Reshaping a minibinder for the arginine decarboxylase AaxB

The target is the bacterial pyruvoyl-dependent arginine decarboxylase AaxB.

Target sequence: MLPTPKSYTLVAAAAEGEKELTAFDRALLLAGIGNVNLVRVSSILPPGAEYREKLNIPPGSLVPIAYGSLSSTEPGALIAAAVAVGVGPDAGSFGVIMEFSGFCSQEEAEREVREMVIEAFRYREMPLKEIKVVGVEHRVVRCGCVFAAVPLWY

Starting binder, 67 residues: NRSIAEEIYAKFKAFLASIDEYSNTEAFDKLAEFRRLLRENGLASRRILNQYDQEVLAAMRAKRAAQ

Structure prediction before any mutation:
């Protein structure tokens, strides 16, 4: 059973590789989480989780993480990924994480995830205080990957 | 008596019909413009955006195969 994380950050990176998986691996390295295992979670930020600009995660750790990713080998393709975290005014309440990727600009991807967070808070009838957003875009050369994520840590 | 959605798609089909006149970068920039136009008009559902994406990808594959 995984313990409930107490901290989070937002990261995004893009990379080229010779293959889809190696481009993804390089994107993870550039995002600062290349030497850990990702355990994907959906869309809920743990109650009271504190934002930190950097997480100190030992190599080989199992990291709970929400992420969006897209790779493409179409030369000239514009691809983007973005994530957003919404929190309310009650520091002890849970937050919402949304992710998006597509054949679009970073601006579009970031707008999409922001709108998704607002929609998610509306459905929950929860007040929204703040949204943090990060994203990235990449013009594909041979095999490109975009990655955006909300790693959680203890 | 076309809807806004039908007008945008007609322009998109005209773009696809002329795809050979665009570089790879230009073609994918046009896709991004159409996606923005769909969004500005409240038409950017996941299904519609995927349809536009797939039609450009198919056109680019066909262009490449003909070379």
């Amino acid at each position: 059973m995984l313990p409930t994380p107490k901290s989070y950050t937002l990261v995004a990176a893009a990379a080229e590789g010779e293959k889809e998986l190696t481009a993804f691996d390089r994107a993870l390295l550039l995002a600062g989480i290349g030497n850990v295992n990702l355990v994907r979670v959906s869309s809920i930020l743990p109650p009271g989780a504190e934002y930190r600009e950097k997480l100190n995660i030992p190599p080989g750790s199992l990291v709970p993480i929400a992420y969006g990713s897209l790779s493409s080998t179409e030369p000239g393709a514009l691809i983007a990924a973005a994530v957003a975290v919404g929190v309310g005014p009650d520091a002890g309440s849970f937050g919402v994480i949304m992710e998006f990727s597509g054949f679009c600009s970073q601006e579009e991807a970031e707008r999409e995830v922001r709108e998704m967070v607002i929609e998610a808070f509306r459905y929950r009838e929860m007040p929204l205080k703040e949204i943090k957003v990060v994203g990235v875009e990449h013009r594909v050369v041979r095999c490109g990957c975009v990655f955006a994520a909300v790693p959680l840590w203890y | 008596n076309r809807s806004i959605a039908e007008e945008i798609y007609a322009k998109f089909k005209a773009f696809l019909a002329s795809i050979d006149e665009y570089s790879n970068t230009e073609a994918f920039d046009k896709l991004a413009e159409f996606r923005r136009l769909l969004r500005e008009n409240g038409l950017a559902s996941r299904r519609i955006l995927n349809q536009y994406d797939q039609e450009v990808l198919a056109a680019m594959r066909a262009k490449r195969a003909a070379q």

All structures and outcomes here are computed predictions, and none comes from an experiment.

Round 1. L57, on the binder's third helix, rests against the target's E74 and F103. Does L57→W leave affinity intact?

Result: No, predicted affinity drops sharply, and the variant has no reliable binding pose. Tryptophan may be too bulky for this spot. The starting design remains the parent sequence, the one that new substitutions build on.

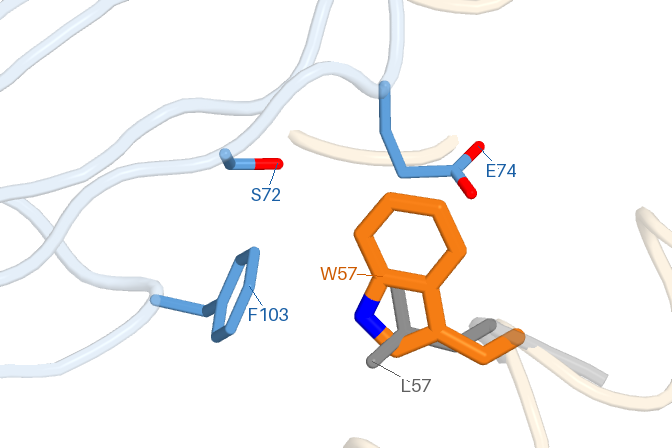
L57→W overlaid on the parent's pose near target S72, E74 and F103, with the old side chain gray, the new one orange and target residues blue. Here and below, any dashes link polar atoms that lie close in one sampled model; some don't hold up in repeat predictions, and the text doesn't count them.

Round 2. R36, on the binder's second helix, only grazes target E108. Which binds more strongly, R36→P or the parent sequence?

Result: The variant is predicted to be stronger and becomes the parent sequence. Proline also just grazes E108, but its neighbors shift. Binder F28 gains target F103, while binder R35 loses its contacts with F103 and its salt bridge to E108. Proline often bends a helix and might reseat this one, though the contacts don't clearly explain the gain.

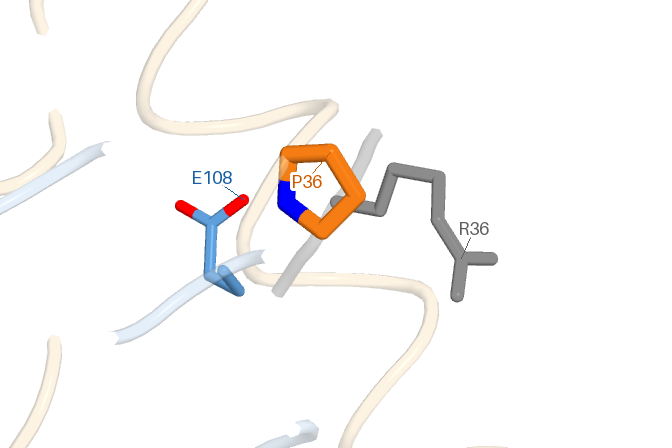
R36→P beside target E108.

Round 3. Binder L57 lies against target E74 and F103. Is binding better after L57→F, or not?

Result: Not better. It is predicted to be worse, so leucine stays. Phenylalanine reaches the same residues, but binder F28 loses touch with F103. Together with the tryptophan result, this suggests that an aromatic ring crowds the site.

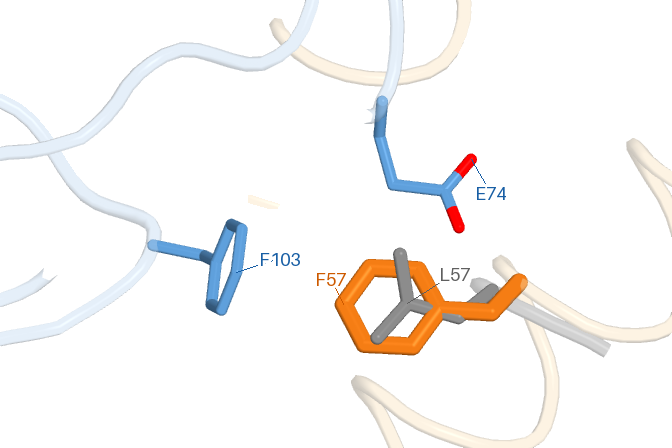
L57→F with target E74 and F103.

Round 4. L31, on the binder's second helix, brushes target F103. Would one expect L31→E to bind less well than the parent sequence?

Result: Yes, much weaker binding is expected, and the model cannot place the variant with confidence. A charged group is probably a poor substitute for leucine beside a nonpolar ring. L31 is retained.

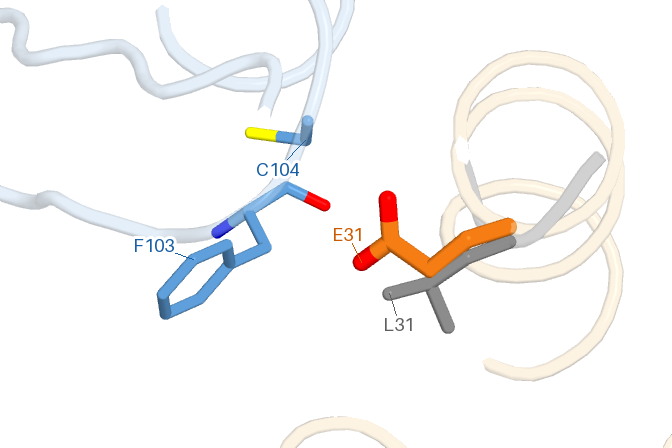
L31→E overlaid on the parent's pose near target F103 and C104.

Round 5. On the binder's second helix, N24 hydrogen-bonds to the backbone of target P75, and F28 covers target E74, G76, A77 and F103. Could N24→D with F28→W give a tighter hold?

Result: No, the modelled hold is far looser, and both are dropped. Tryptophan keeps the same partners, and binder R35 regains a hydrogen bond to the F103 backbone, but aspartate loses the bond to P75. An acid near E74 or an oversized ring could be responsible, and the pair doesn't tell us which.

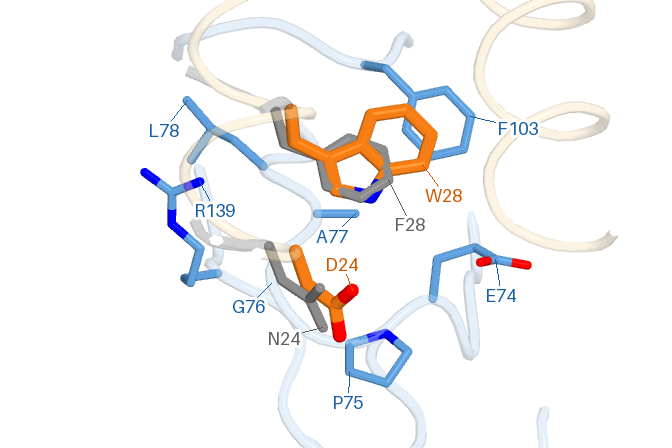
N24→D and F28→W near target E74, P75, G76, A77 and F103.

Round 6. On the binder's third helix, D53 sits against target F103, and L57 against both F103 and E74. What is the verdict on D53→V with L57→I?

Result: Beneficial in the prediction, and both enter the parent sequence. Valine keeps the F103 contact, while isoleucine holds only E74. Binder R35 gains a salt bridge to target E112, although binder N24 loses its hydrogen bond and F28 slips off F103. Replacing a charge with a nonpolar group beside that ring makes chemical sense, but neither substitution is tested alone.

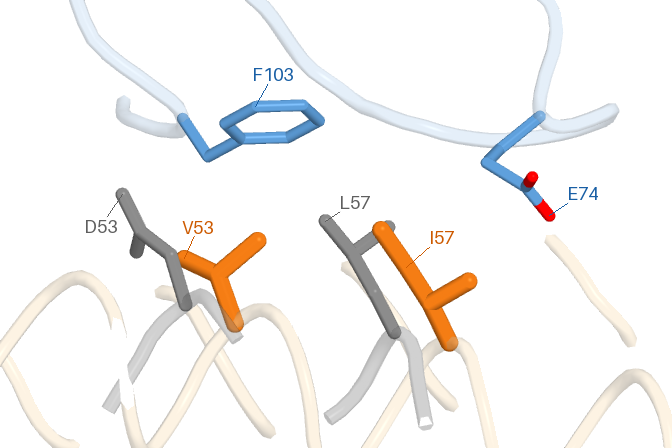
D53→V and L57→I with target E74 and F103.

Round 7. Binder N24 now leans on target P75, and R61, on the binder's third helix, forms a salt bridge with target E74. Is affinity preserved after N24→F and R61→Q?

Result: No, computed affinity falls steeply, and the parent sequence stands. Phenylalanine still meets P75, while glutamine offers E74 only a neutral hydrogen bond. The lost charge pair is a plausible cause, though the new ring may contribute.

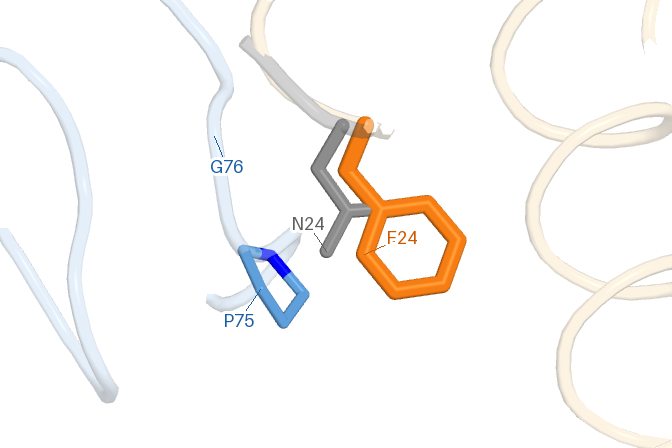
N24→F beside target P75 and G76.

Round 8. Binder F28 lies over target E74, G76 and A77, and binder P36 now rests on target E108. How does F28→K with P36→K rank against the parent sequence?

Result: The parent is predicted to bind far more strongly and is kept. The variant finds no dependable pose. Nearby glutamates might seem to suit lysine, but losing the ring, the proline or both apparently outweighs any attraction.

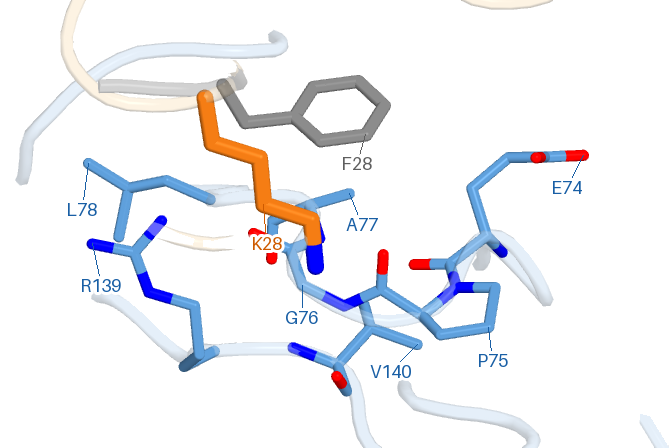
F28→K overlaid on the parent's pose near target E74, G76 and A77.

Round 9. Binder F28 spans the same target patch of E74, G76 and A77. Does binding improve with F28→Q alone?

Result: No, it is predicted to be much worse, with no trustworthy pose, so F28 stays. Glycine and alanine leave a shallow surface that a flat ring can cover, and a flexible polar chain probably cannot do that job.

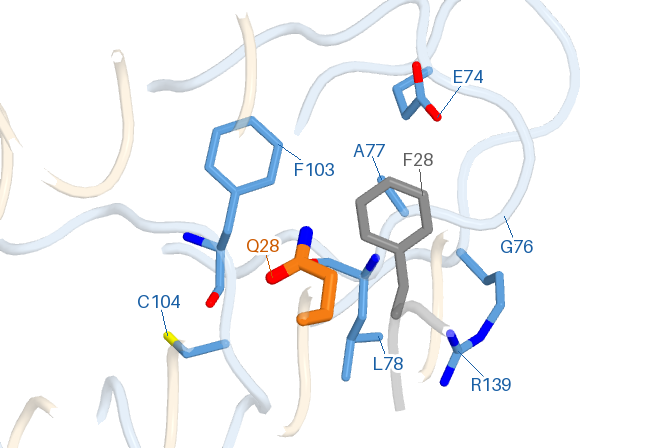
F28→Q near target E74, G76, A77 and F103.

Round 10. Should we anticipate weaker binding from F28→A, which puts a methyl group where the binder's ring meets target E74, G76 and A77?

Result: Yes, far weaker binding is anticipated, again without a credible pose, and alanine is set aside. Since this small nonpolar residue fails as glutamine does, the breadth of the ring seems to matter.

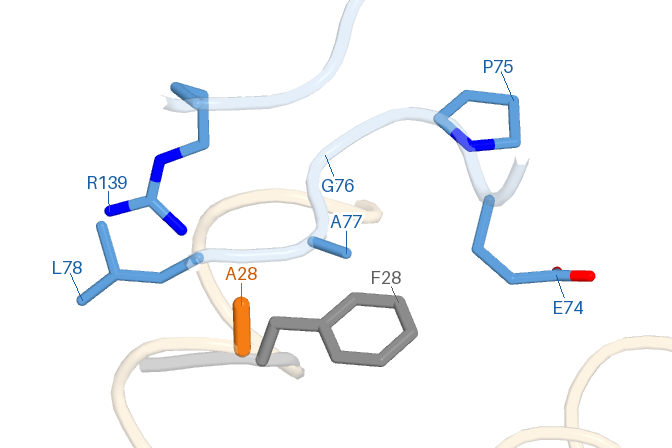
F28→A overlaid on the parent's pose near target E74, G76 and A77.

Round 11. Binder F28 contacts target E74, G76 and A77. R35, on the same helix, lies along target F100, C104 and E108 and pairs with E112. Might F28→W with R35→A tighten the hold?

Result: No, a looser hold is predicted, and neither is kept. Tryptophan covers the old patch plus F103, but alanine makes no lasting contact, and binder R39 leaves target R111. Losing the arginine's reach and charge may be the cost. Tryptophan does appear to preserve a pose, though it is never tried by itself.

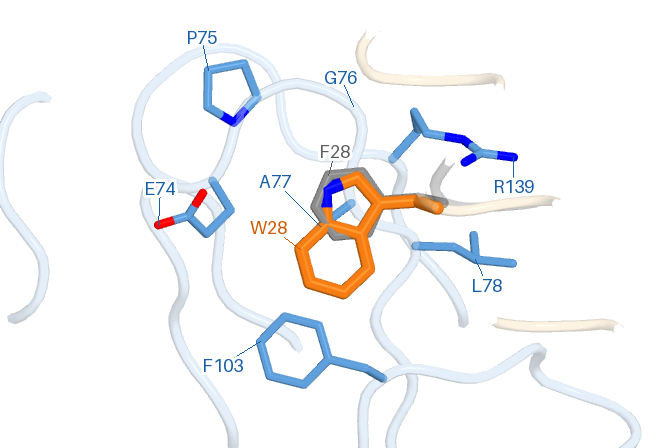
F28→W with target E74, G76, A77 and F103.

Round 12. L49, on the binder's third helix, has no persistent contact with the target. What is the verdict on L49→A?

Result: The prediction is beneficial, and A49 joins the parent sequence. Alanine doesn't engage the target either, yet binder F28 recovers F103, binder R35 regains its salt bridge to target E108, and binder R39 settles against E108. The effect looks indirect, perhaps because a smaller side chain lets the helices sit differently.

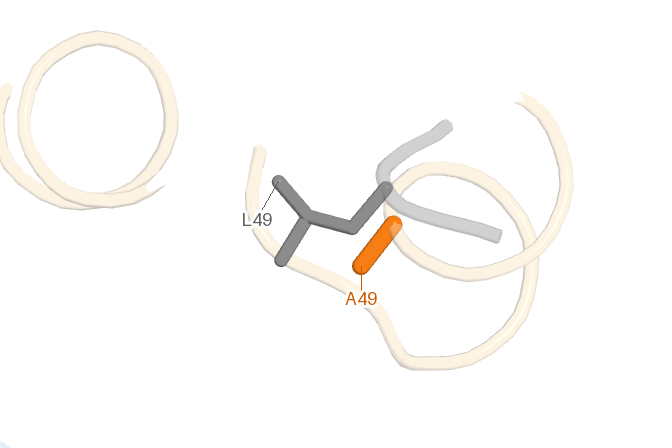
L49→A, with no target residue close enough to draw.

Round 13. R39, on the binder's second helix, lies against target E108 and R111 and forms salt bridges with E108 and E115, despite the like charge of R111. Does affinity survive R39→Y?

Result: No, modelled affinity drops a long way, so arginine stays. Tyrosine only skims target E108 and E112, and binder F28 loses E74 and F103. New polar contacts from binder N24 and R46 don't compensate. This acidic stretch of target helix probably needs a positive partner.

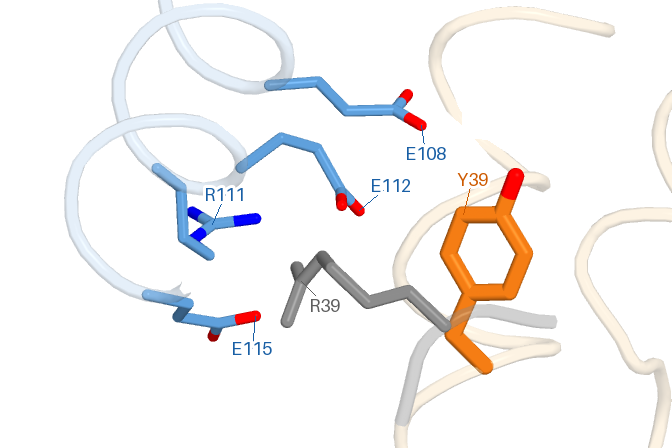
R39→Y facing target E108, R111, E112 and E115.

Round 14. Binder R35 rests on target F100 and C104 and pairs with E108 and E112, while binder R39 pairs with E108 and E115. Which is stronger, the parent sequence or R35→S with R39→Q?

Result: The parent, by a wide predicted margin, and it carries on. Serine hydrogen-bonds to E108, glutamine makes only glancing contacts, and binder P36 comes away from E108. Neutral polar groups seem unable to replace the pair of arginines.

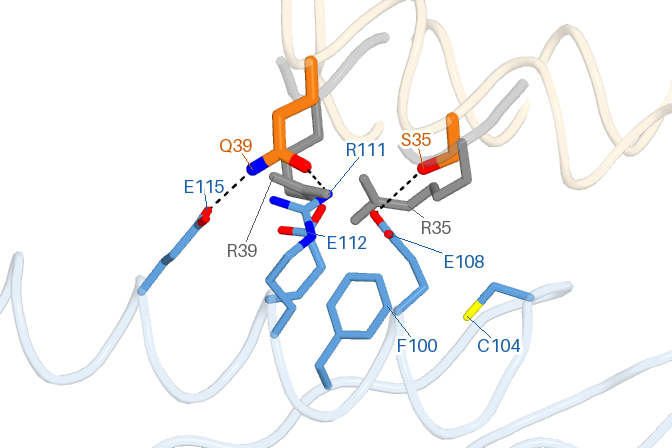
R35→S and R39→Q near target F100, C104, E108, R111, E112 and E115.

Round 15. A32, on the binder's second helix, lightly touches target L78, F103, C104 and S105. Is binding any better with A32→S?

Result: No, it is computed to be far worse, and alanine remains. Serine holds no consistent contact, and binder R39 no longer rests against target E108. A hydroxyl may fit poorly in this partly nonpolar niche, though such small contact changes hardly explain so large a loss.

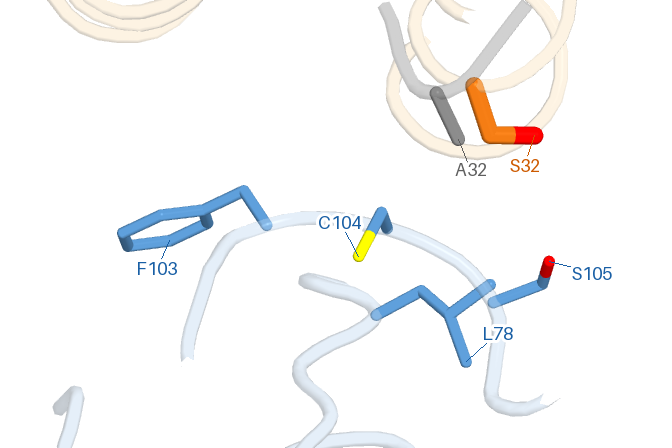
A32→S near target L78, F103, C104 and S105.

Round 16. On the binder's third helix, R46 has no regular target partner and V53 sits against target F103. Would one expect R46→S with V53→L to weaken binding?

Result: Yes, much weaker binding is expected, and both are discarded. Serine brushes target F100 and E112, and leucine keeps F103. Binder N24 regains its hydrogen bond, but binder R35 loses F100, C104 and its salt bridge to E108. The longer leucine might shift the fit, or the lost positive charge might matter.

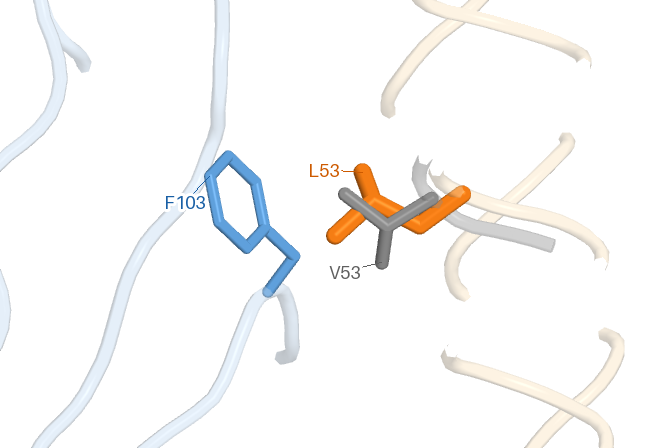
V53→L beside target F103.

Round 17. Binder L31 makes only faint contact with target F103. Could L31→Q strengthen the grip?

Result: No, the predicted grip is far looser, so leucine is kept. Glutamine still grazes F103 and binder N24 recovers its hydrogen bond, but binder F28 loses F103. With glutamate also faring badly, the problem looks like polarity and not just charge. Leucine may support the binder's own core.

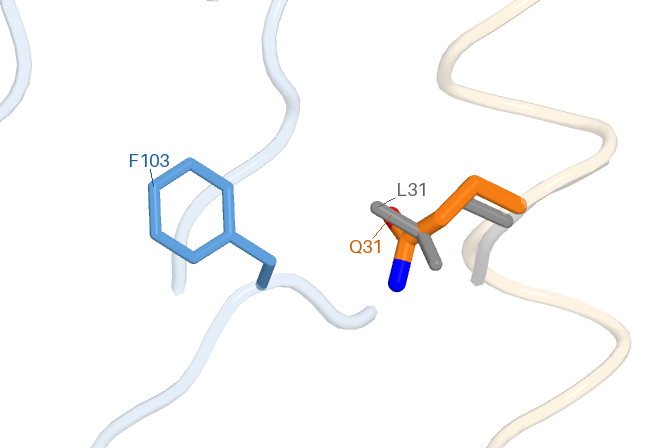
L31→Q beside target F103.

Round 18. Binder R39 lies alongside target R111 and bridges to E108 and E115. What is the verdict on R39→H?

Result: Strongly detrimental in the model, and the parent sequence is unchanged. Histidine touches R111 and hydrogen-bonds to E115, but the salt bridges vanish and binder R35 loses target C104. Like tyrosine and glutamine, the mostly neutral histidine lacks arginine's charge, which likely explains the loss.

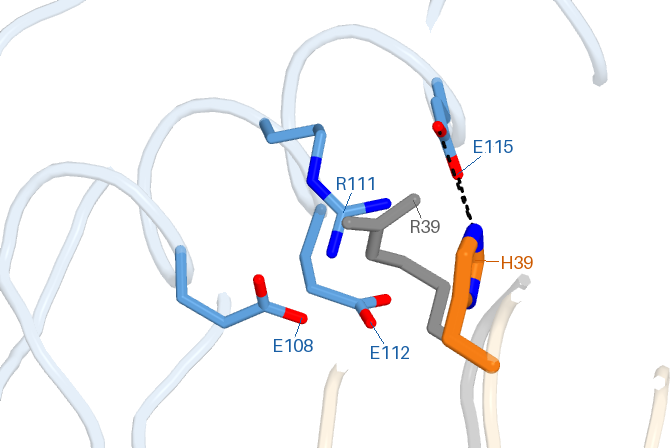
R39→H facing target E108, R111, E112 and E115.

The best design combines R36→P, L49→A, D53→V and L57→I. It has a confidently modelled interface and is predicted to bind far better than the starting binder.

Final sequence: NRSIAEEIYAKFKAFLASIDEYSNTEAFDKLAEFRPLLRENGLASRRIANQYVQEVIAAMRAKRAAQ

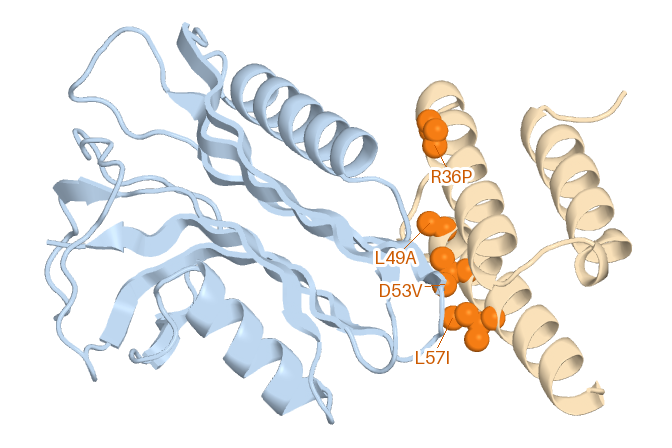
The final complex, with the target pale blue, the binder pale orange and side chains that differ from the start as orange spheres.

So what does AaxB want from a binder? The predictions favor nonpolar cover around target G76, A77 and F103. That means phenylalanine at binder position 28, with V53 and I57 against F103, and L31 and A32 close by. They also favor long, positive side chains at binder positions 35 and 39, facing target E108, E112 and E115. Binder R61 and R64 pair with target E74, and binder D29 with target R139, though none of these bridges is tested alone. Proline at 36 and alanine at 49 seem to help indirectly.

The predictions argue against aromatic rings at binder position 57, polar groups at 31 or 32, small or polar replacements for F28, and neutral replacements for R39. They also caution against judging by contacts alone, since the lightly touching L31 and A32 are as sensitive to the substitutions tried as the central F28.